# Fitting a helical minibinder to HslJ

The surface covered by the starting binder has two parts: the target's largely hydrophobic N-terminal helix and a patch on the body of the protein. The target is heat shock protein HslJ from Bacteroidota, possibly just one domain of it, and the binder is an 89-residue pair of helices.

Target sequence: MKAKYLPVLSICLGIIYSACSNPKDSATSSSDTASAIAETAPSTPALAITGVKWKLIELMGQPVADSVNGKEPFITFKKEDSSYAANGGCNGLGGKFELNEQTLRITFQQGMSTMMACPDMTIESGLKQVLTDADNYTISDSILSLNKARMAPLARFRKVE

Starting binder: SPPKLRFLKMQIEYLRRQIRELKRLKTIFEIVLRILRILIKRASSSKRRALEAAARMAEESIKEMEKEIKEMEEELRELIRKYEEEANA

A model of the two together, with the target as the first chain:
Amino acid sequence: MKAKYLPVLSICLGIIYSACSNPKDSATSSSDTASAIAETAPSTPALAITGVKWKLIELMGQPVADSVNGKEPFITFKKEDSSYAANGGCNGLGGKFELNEQTLRITFQQGMSTMMACPDMTIESGLKQVLTDADNYTISDSILSLNKARMAPLARFRKVE
Amino acid sequence: SPPKLRFLKMQIEYLRRQIRELKRLKTIFEIVLRILRILIKRASSSKRRALEAAARMAEESIKEMEKEIKEMEEELRELIRKYEEEANA
Repeated sequence: MKAKYLPVLSICLGIIYSACSNPKDSATSSSDTASAIAETAPSTPALAITGVKWKLIELMGQPVADSVNGKEPFITFKKEDSSYAANGGCNGLGGKFELNEQTLRITFQQGMSTMMACPDMTIESGLKQVLTDADNYTISDSILSLNKARMAPLARFRKVE
Repeated sequence: SPPKLRFLKMQIEYLRRQIRELKRLKTIFEIVLRILRILIKRASSSKRRALEAAARMAEESIKEMEKEIKEMEEELRELIRKYEEEANA
């Protein structure tokens, strides 16, 4: 959020600095400063959300164990058909997702799920709720966060190498 | 429930921090805009266009930050209402 304003601040401070400097060398290139904005886009994540396995590490502000009912909780995204597959330590979860990489919007549609009962259902239940509630995401330092509005992350995932 | 209350409290404090930080940034932009306006009044013709463009960018950023702060404050009020509702259940 605040990151989108920092480039603007830098440009304004640079123009102020240039206006306070001796003008002898700046007369020939003053118009080029305004054009340089388009060349320096905000850095985007080098890592796409698709084609990577995302290990669930945090859910509703609580750490998630590496193994739940003997399984590693995760989510994956398949670009070809816009499908996701997830597991919260019990049932397989799947469905379609809609993604806009320009706005960082993501939404999930519920599809098919298996219907097993396991000793610990709390992680699966929480993950289902996150997939219902999430409307945007962020990626930083190989961490994927699924978010709703401007609230703290509902779930965080680490890239599996 | 205690886990629900803890999560709501975490979300309230997170959003309060985000609002505070964005208000600080808006204040910085307001100072920058004031400086830009002073420099525009004193500017030679060669520097005026760039200064005016920067002032417009700062003005637009302030307007957007005001909108975002207002939206986050409404979200905060709703979270507080949910916390109080859950605490009284």

Nothing here is measured in a lab: every structure and every effect comes from computer prediction. Substitutions are always in the binder, and each trial is compared with the current lead, initially the starting design.

## Trial 1

Binder Glu68 forms a salt bridge with target Lys4 and hydrogen-bonds to target Tyr5, while Pro3 and Gln18 have no steady partner. For binding, is P3A+Q18D+E68D an upgrade or a downgrade?

Prediction: A downgrade. The model cannot place this variant reliably, so no contacts explain the loss.

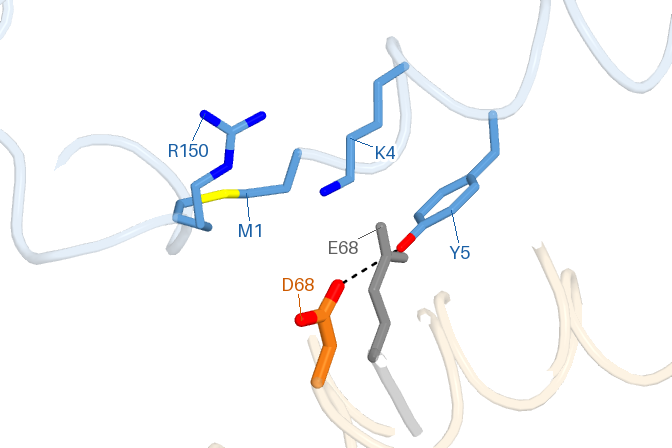
E68D near target Lys4 and Tyr5, with the old side chain gray, the new one orange and target residues blue. Each close-up shows one of several predicted models, with close polar atoms joined by dashes; only those that persist from model to model count as bonds in the text.

## Trial 2

Binder Leu15 grazes target Arg150, and Leu51 rests on target Ile15 and Ala19. Glu68 and Glu75 pair with target Lys4 and Arg150, respectively. Does L15P+L51P+E68D+E75D help, hurt or leave binding alone?

Prediction: It hurts. No dependable complex emerges. Proline breaks helical hydrogen bonding, so one in each helix plausibly distorts the scaffold.

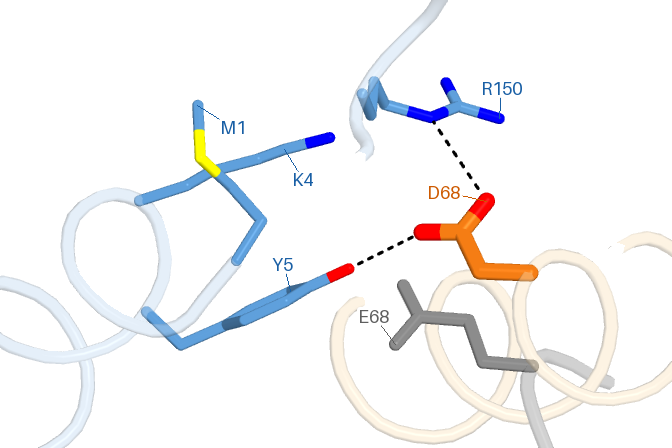
E68D beside target Lys4, Tyr5 and Arg150.

## Trial 3

Binder Phe7 touches target Met60, Ile28 touches target Leu9, and Ser61 and Glu68 meet target Tyr5. Does F7I+I28L+S61I+E68W strengthen the hold?

Prediction: No, binding gets much weaker. The placement is uncertain. Tryptophan cannot keep the salt bridge to target Lys4, which may contribute.

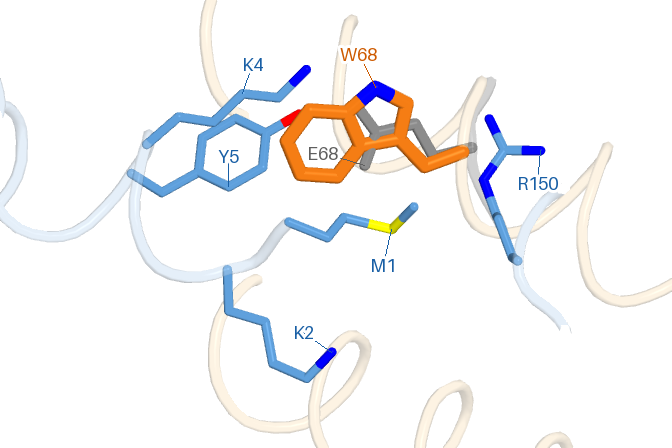
E68W overlaid on the lead's pose, near target Lys4 and Tyr5.

## Trial 4

Binder Leu36 covers target Cys12 and Ile16, and Ala54 meets target Cys12 and Ile15. Leu15 skims target Arg150, which pairs with binder Glu71. What is the effect of L15A+L36S+A54L+E71Q?

Prediction: Strongly unfavourable, with no trustworthy pose. Serine probably leaves the hydrophobic target helix poorly covered, and glutamine gives up a charge pair.

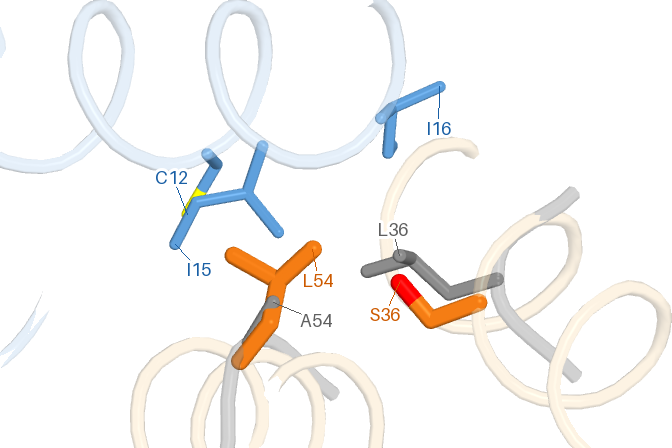
A54L and L36S around target Cys12, Ile15 and Ile16.

## Trial 5

Binder Phe7 and Met10 lie against target Met60 and Gly61, respectively. Ala50 brushes target Ile15, and Glu75 pairs with target Arg150. Is F7Q+M10A+A50L+E75L an upgrade or a downgrade?

Prediction: A downgrade. The docking is unresolved. Less hydrophobic bulk at 7 and 10, or the missing charge at 75, could be responsible.

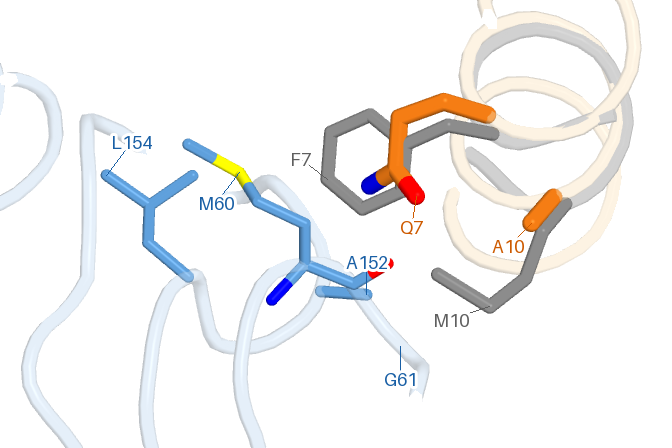
F7Q and M10A overlaid on the lead's pose, by target Met60 and Gly61.

## Trial 6

Binder Phe29 spans target Tyr5, Val8 and Leu9, and Ile35 touches target Ile16. Glu64 and Glu68 flank target Tyr5. How does F29L+I35R+E64Q+E68R rate?

Prediction: It hurts badly, leaving no credible arrangement. Arginines would put positive charge beside hydrophobic Ile16 and positive Lys4 on the target, both likely poor matches.

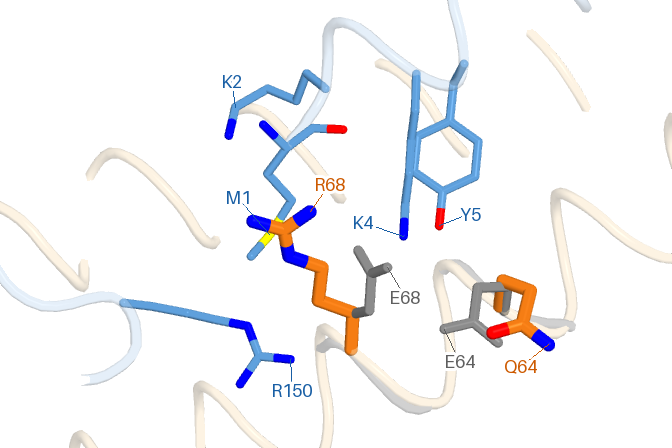
E68R and E64Q overlaid on the lead's pose, near target Lys4 and Tyr5.

## Trial 7

Binder Phe7, Met10 and Ser61 touch target Met60, Gly61 and Tyr5, respectively, while Arg42 has no lasting contact. Does F7I+M10Y+R42A+S61A tighten binding?

Prediction: No, it stays roughly where it was. Ile7 adds target Gln129 and Val130, Tyr10 hydrogen-bonds to the target's Pro153 backbone, and Ala61 keeps target Tyr5. These substitutions seem tolerated, though the extra contacts bring no clear gain.

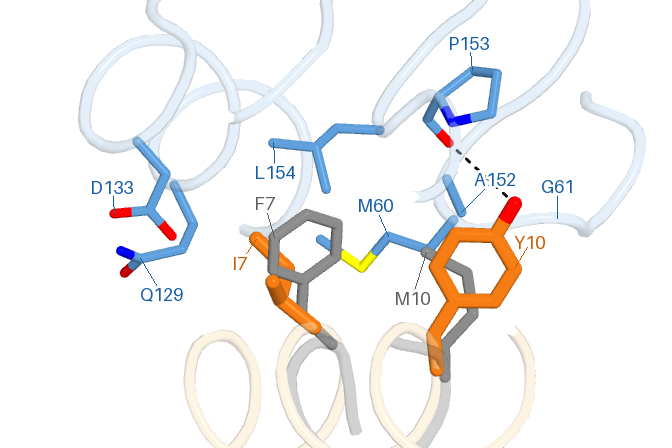
M10Y and F7I near target Met60, Gln129 and Pro153, with the old binder overlaid on the new pose.

## Trial 8

Binder Met10 sits on target Gly61 and Met65 on target Tyr5. Gln18 and loop residue Ser46 lack steady partners. What does M10Q+Q18Y+S46T+M65T do to binding?

Prediction: Binding suffers greatly. No pose is convincing, but replacing both methionines with polar residues may weaken hydrophobic packing.

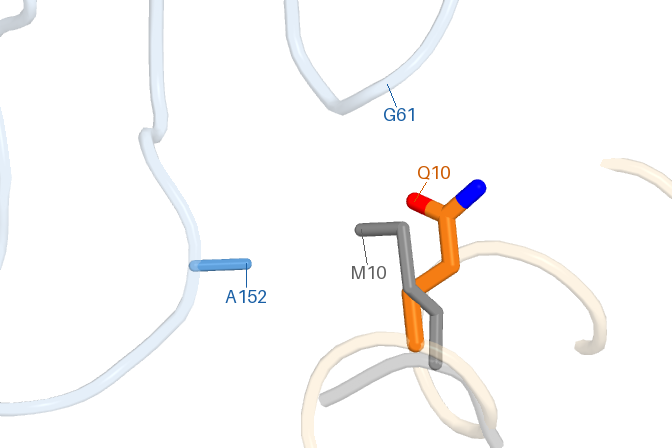
M10Q beside target Gly61 and Ala152.

## Trial 9

Binder Phe7 contacts target Met60, Glu21 lies along target Lys2, and Leu51 covers target Ile15 and Ala19. Is F7L+E21R+L51M an upgrade or a downgrade?

Prediction: A downgrade. The binder shifts. Leu7 reaches target Ser125 and Gln129, and Met51 keeps the same partners, but Gln11 loses its hydrogen bond to the target's Ala152 backbone. Arg21 leaves target Lys2, perhaps through charge repulsion.

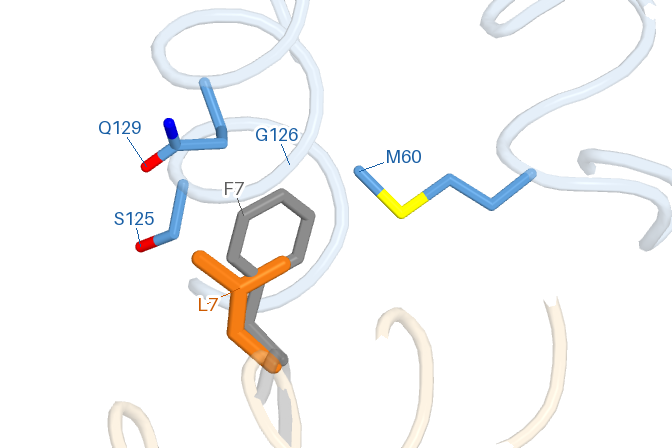
F7L near target Met60, Ser125 and Gln129, with the old binder overlaid on the new pose.

## Trial 10

Binder Met10 touches target Gly61, Ala54 meets target Cys12 and Ile15, and Glu64 leans on target Tyr5. Is M10Y+A54Q+E64K helpful, harmful or neutral?

Prediction: Neutral. Tyr10 hydrogen-bonds to target Glu58 and the Pro153 backbone, while Gln54 and Lys64 keep their predecessors' partners. Binder Lys47 loses its bond to the target's Ala19 backbone, so gains and losses may cancel.

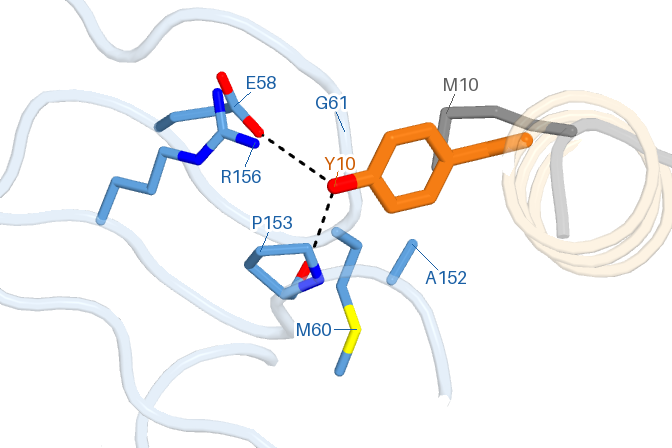
M10Y among target Glu58, Met60 and Pro153.

## Trial 11

Binder Phe7 rests on target Met60, and Gln18 has no regular partner. Glu64 and Glu68 contact target Tyr5, with Glu68 also bridging to target Lys4. Does F7I+Q18N+E64F+E68D strengthen the grip?

Prediction: No, binding gets weaker. With the pose in doubt, the cause is unclear.

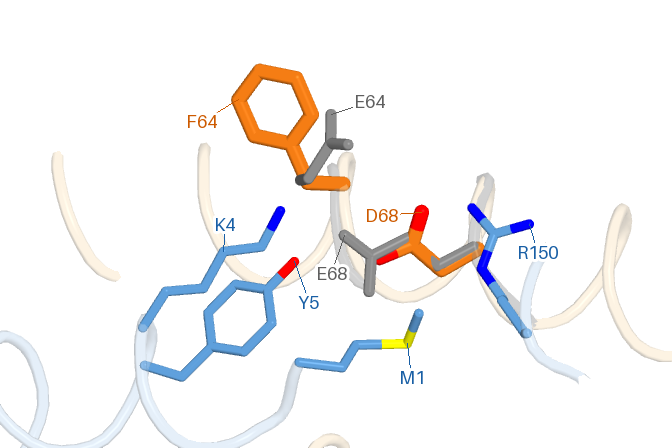
E68D and E64F overlaid on the lead's pose, beside target Lys4 and Tyr5.

## Trial 12

Binder Gln11 lies on target Met151 and Ala152, hydrogen-bonding to the latter's backbone. Phe7, Met10 and Glu64 touch target Met60, Gly61 and Tyr5, respectively. What is the effect of F7I+M10Y+Q11L+E64K?

Prediction: Strongly favourable. All four substitutions carry forward into the current lead.

The first helix moves to a different target surface, made of strands and loops. There Ile7 covers Ser83, Gly94, Gly95 and Met112, Leu11 covers Gly92, Leu93 and Met112 through Thr114, and Tyr10 hydrogen-bonds to the Ala86 backbone. Binder Lys64 stays on target Tyr5, while Glu71 loses target Arg150.

Glycines leave backbone exposed, which probably lets hydrophobic side chains settle close. Q11L is the only substitution absent from the neutral trials, making it a plausible trigger, but it is never tested alone.

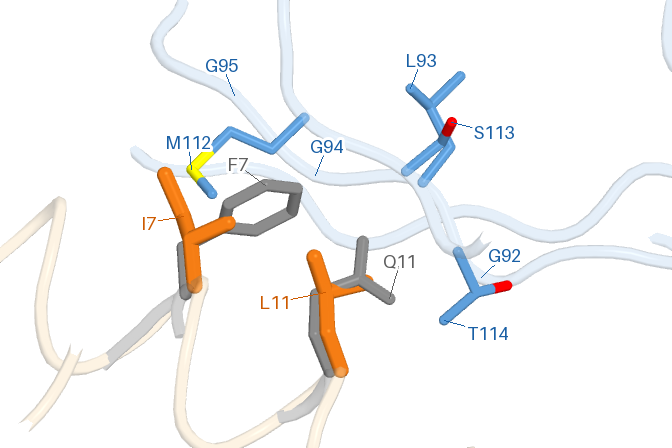
Q11L and F7I against target Gly92 to Gly95 and Met112, with the old binder overlaid on the new pose.

## Trial 13

Binder Gln18 now hydrogen-bonds to target Lys71 and touches target Met116. Leu36 rests on target Ile16, and Glu68 engages target Met1, Lys4 and Tyr5. Is Q18D+L36Y+E68D an upgrade or a downgrade?

Prediction: An upgrade, and all three join the current lead. Asp18 forms a salt bridge with target Lys71. Tyr36 spreads across target Cys12, Ile15 and Ile16, hydrogen-bonding to the Cys12 backbone. Asp68 keeps the salt bridge and hydrogen bond.

The added charge pair and broader packing may share the credit. Both aspartates also appear in the weaker variant of trial 1, so their value seems to depend on the pose or accompanying substitutions.

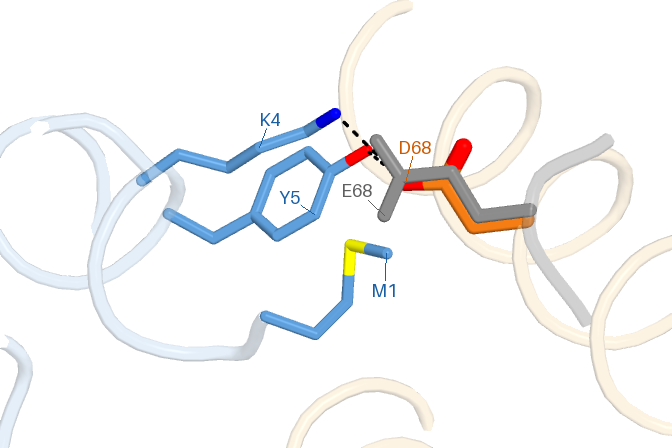
E68D with target Met1, Lys4 and Tyr5.

## Trial 14

Binder Ile28, Ile35 and Met65 contact target Leu9, Ile16 and Tyr5, respectively. Does I28Y+I35Y+M65L help, hurt or make no difference?

Prediction: It hurts. Each replacement keeps its partner, but the hydrogen bond from the binder's backbone at 65 to target Tyr5 disappears, as does Glu21's salt bridge with target Lys2. The bulkier rings may nudge the target helix out of position.

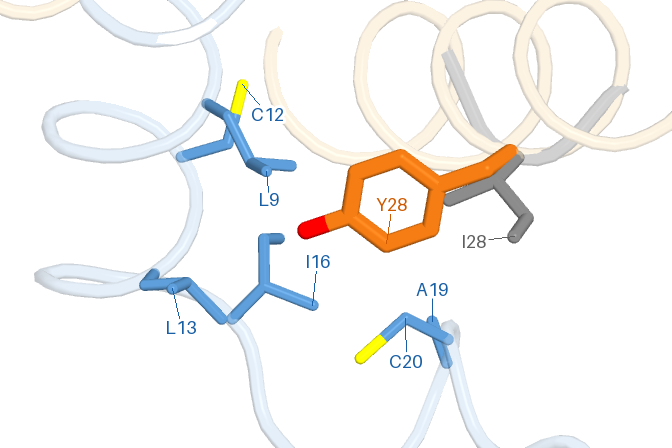
I28Y near target Leu9, Cys12 and Leu13.

## Trial 15

Binder Pro2 grazes target Asp81, Leu22 covers target Met1, Lys2 and Tyr5, and Ala54 touches target Ile15. Glu75 lies on target Thr114 and Met115, bonding to the latter's backbone. Does P2M+L22M+A54V+E75R strengthen binding?

Prediction: No, it weakens. The methionines change little, and Val54 adds target Cys12. Arg75 bonds to the target backbone at Ser113 and Thr114 and touches target Met116, which binder Tyr14, Leu15 and Asp18 all lose. Arginine may be displacing useful packing.

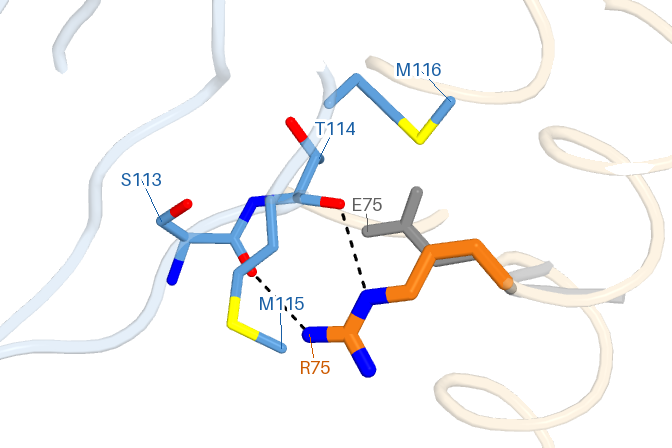
E75R along the target loop from Ser113 to Met116.

## Trial 16

Binder Tyr14 nestles among target Asn87, Cys90 to Gly92 and Met116, hydrogen-bonding to target Lys71 and the Cys90 backbone. Leu15 touches target Met116, Phe29 spans target Tyr5, Val8 and Leu9, and Glu75 holds target Met115. How does Y14N+L15Y+F29W+E75F affect binding?

Prediction: Very unfavourably, with no reliable pose. Asparagine probably cannot fill the tyrosine's niche, though any of the four could contribute.

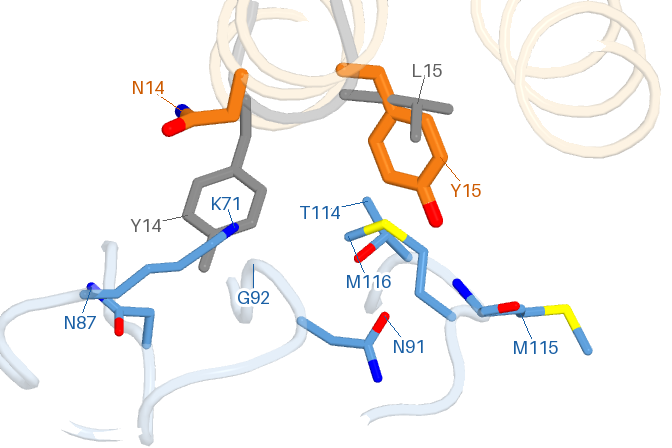
Y14N and L15Y overlaid on the lead's pose, near target Lys71, Asn87 and Met116.

## Trial 17

Binder Ile7 covers target Ser83, Gly94, Gly95 and Met112. Ala54 touches target Ile15, and Glu75 bonds to the target's Met115 backbone. Is I7E+A54M+E75A an upgrade or a downgrade?

Prediction: A steep downgrade, and the docking becomes uncertain. Burying glutamate against an uncharged patch is likely costly, and alanine cannot make the side-chain hydrogen bond.

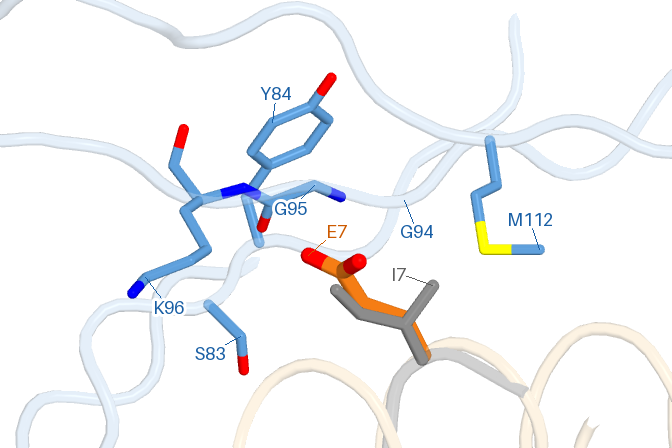
I7E overlaid on the lead's pose, facing target Gly94, Gly95 and Met112.

## Trial 18

Binder Glu21 pairs with target Lys2, and Phe29 covers target Tyr5, Val8 and Leu9. Ile35 meets target Ile16, and Glu75 holds target Met115. How does E21D+F29W+I35V+E75D rate?

Prediction: It hurts severely. The model finds no secure placement. The shorter side chains may miss their partners, or tryptophan may crowd the target helix.

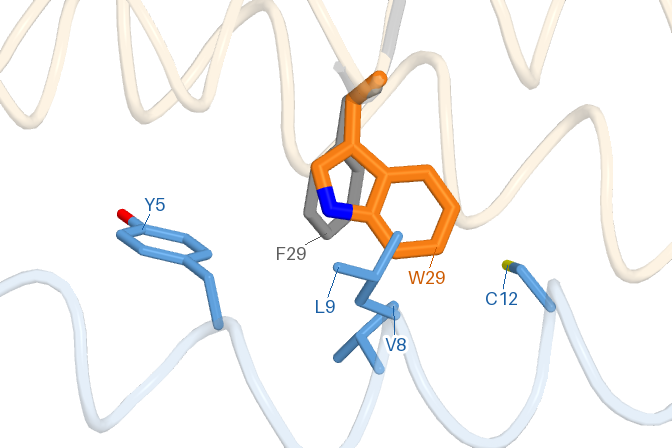
F29W overlaid on the lead's pose, against target Tyr5, Val8 and Leu9.

## What this target wants

The best design comes from trial 13 and carries F7I+M10Y+Q11L+Q18D+L36Y+E64K+E68D. Its interface is modelled with confidence, and its predicted binding is far better than the starting design's.

Final binder: SPPKLRILKYLIEYLRRDIRELKRLKTIFEIVLRIYRILIKRASSSKRRALEAAARMAEESIKKMEKDIKEMEEELRELIRKYEEEANA

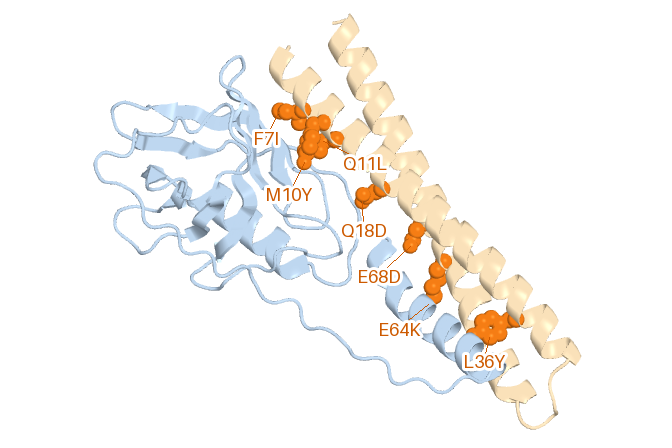
The final complex, with the target pale blue, the binder pale orange and side chains that differ from the start as orange spheres.

On the target's glycine-rich strand and nearby loops, the predictions favor hydrophobic Ile7 and Leu11 in the binder, with Tyr10 and Tyr14 combining ring packing and backbone hydrogen bonds. Along the target's N-terminal helix, they favor a hydrophobic lining of binder Leu22, Leu25, Ile28, Phe29, Ile35 and Met65, with Tyr36 adding a hydrogen bond. Acids at binder positions 18, 21 and 68 complement target Lys71, Lys2 and Lys4, and binder Glu75 holds the loop at target Met115.

The predictions disfavor variants with helical prolines, charge at binder positions 7 or 35, arginine facing the target's lysines, tyrosines at 28 and 35, a smaller residue at 14, or a replacement for Phe29 or Glu75. Because every trial combines substitutions, these single-position preferences remain inferences.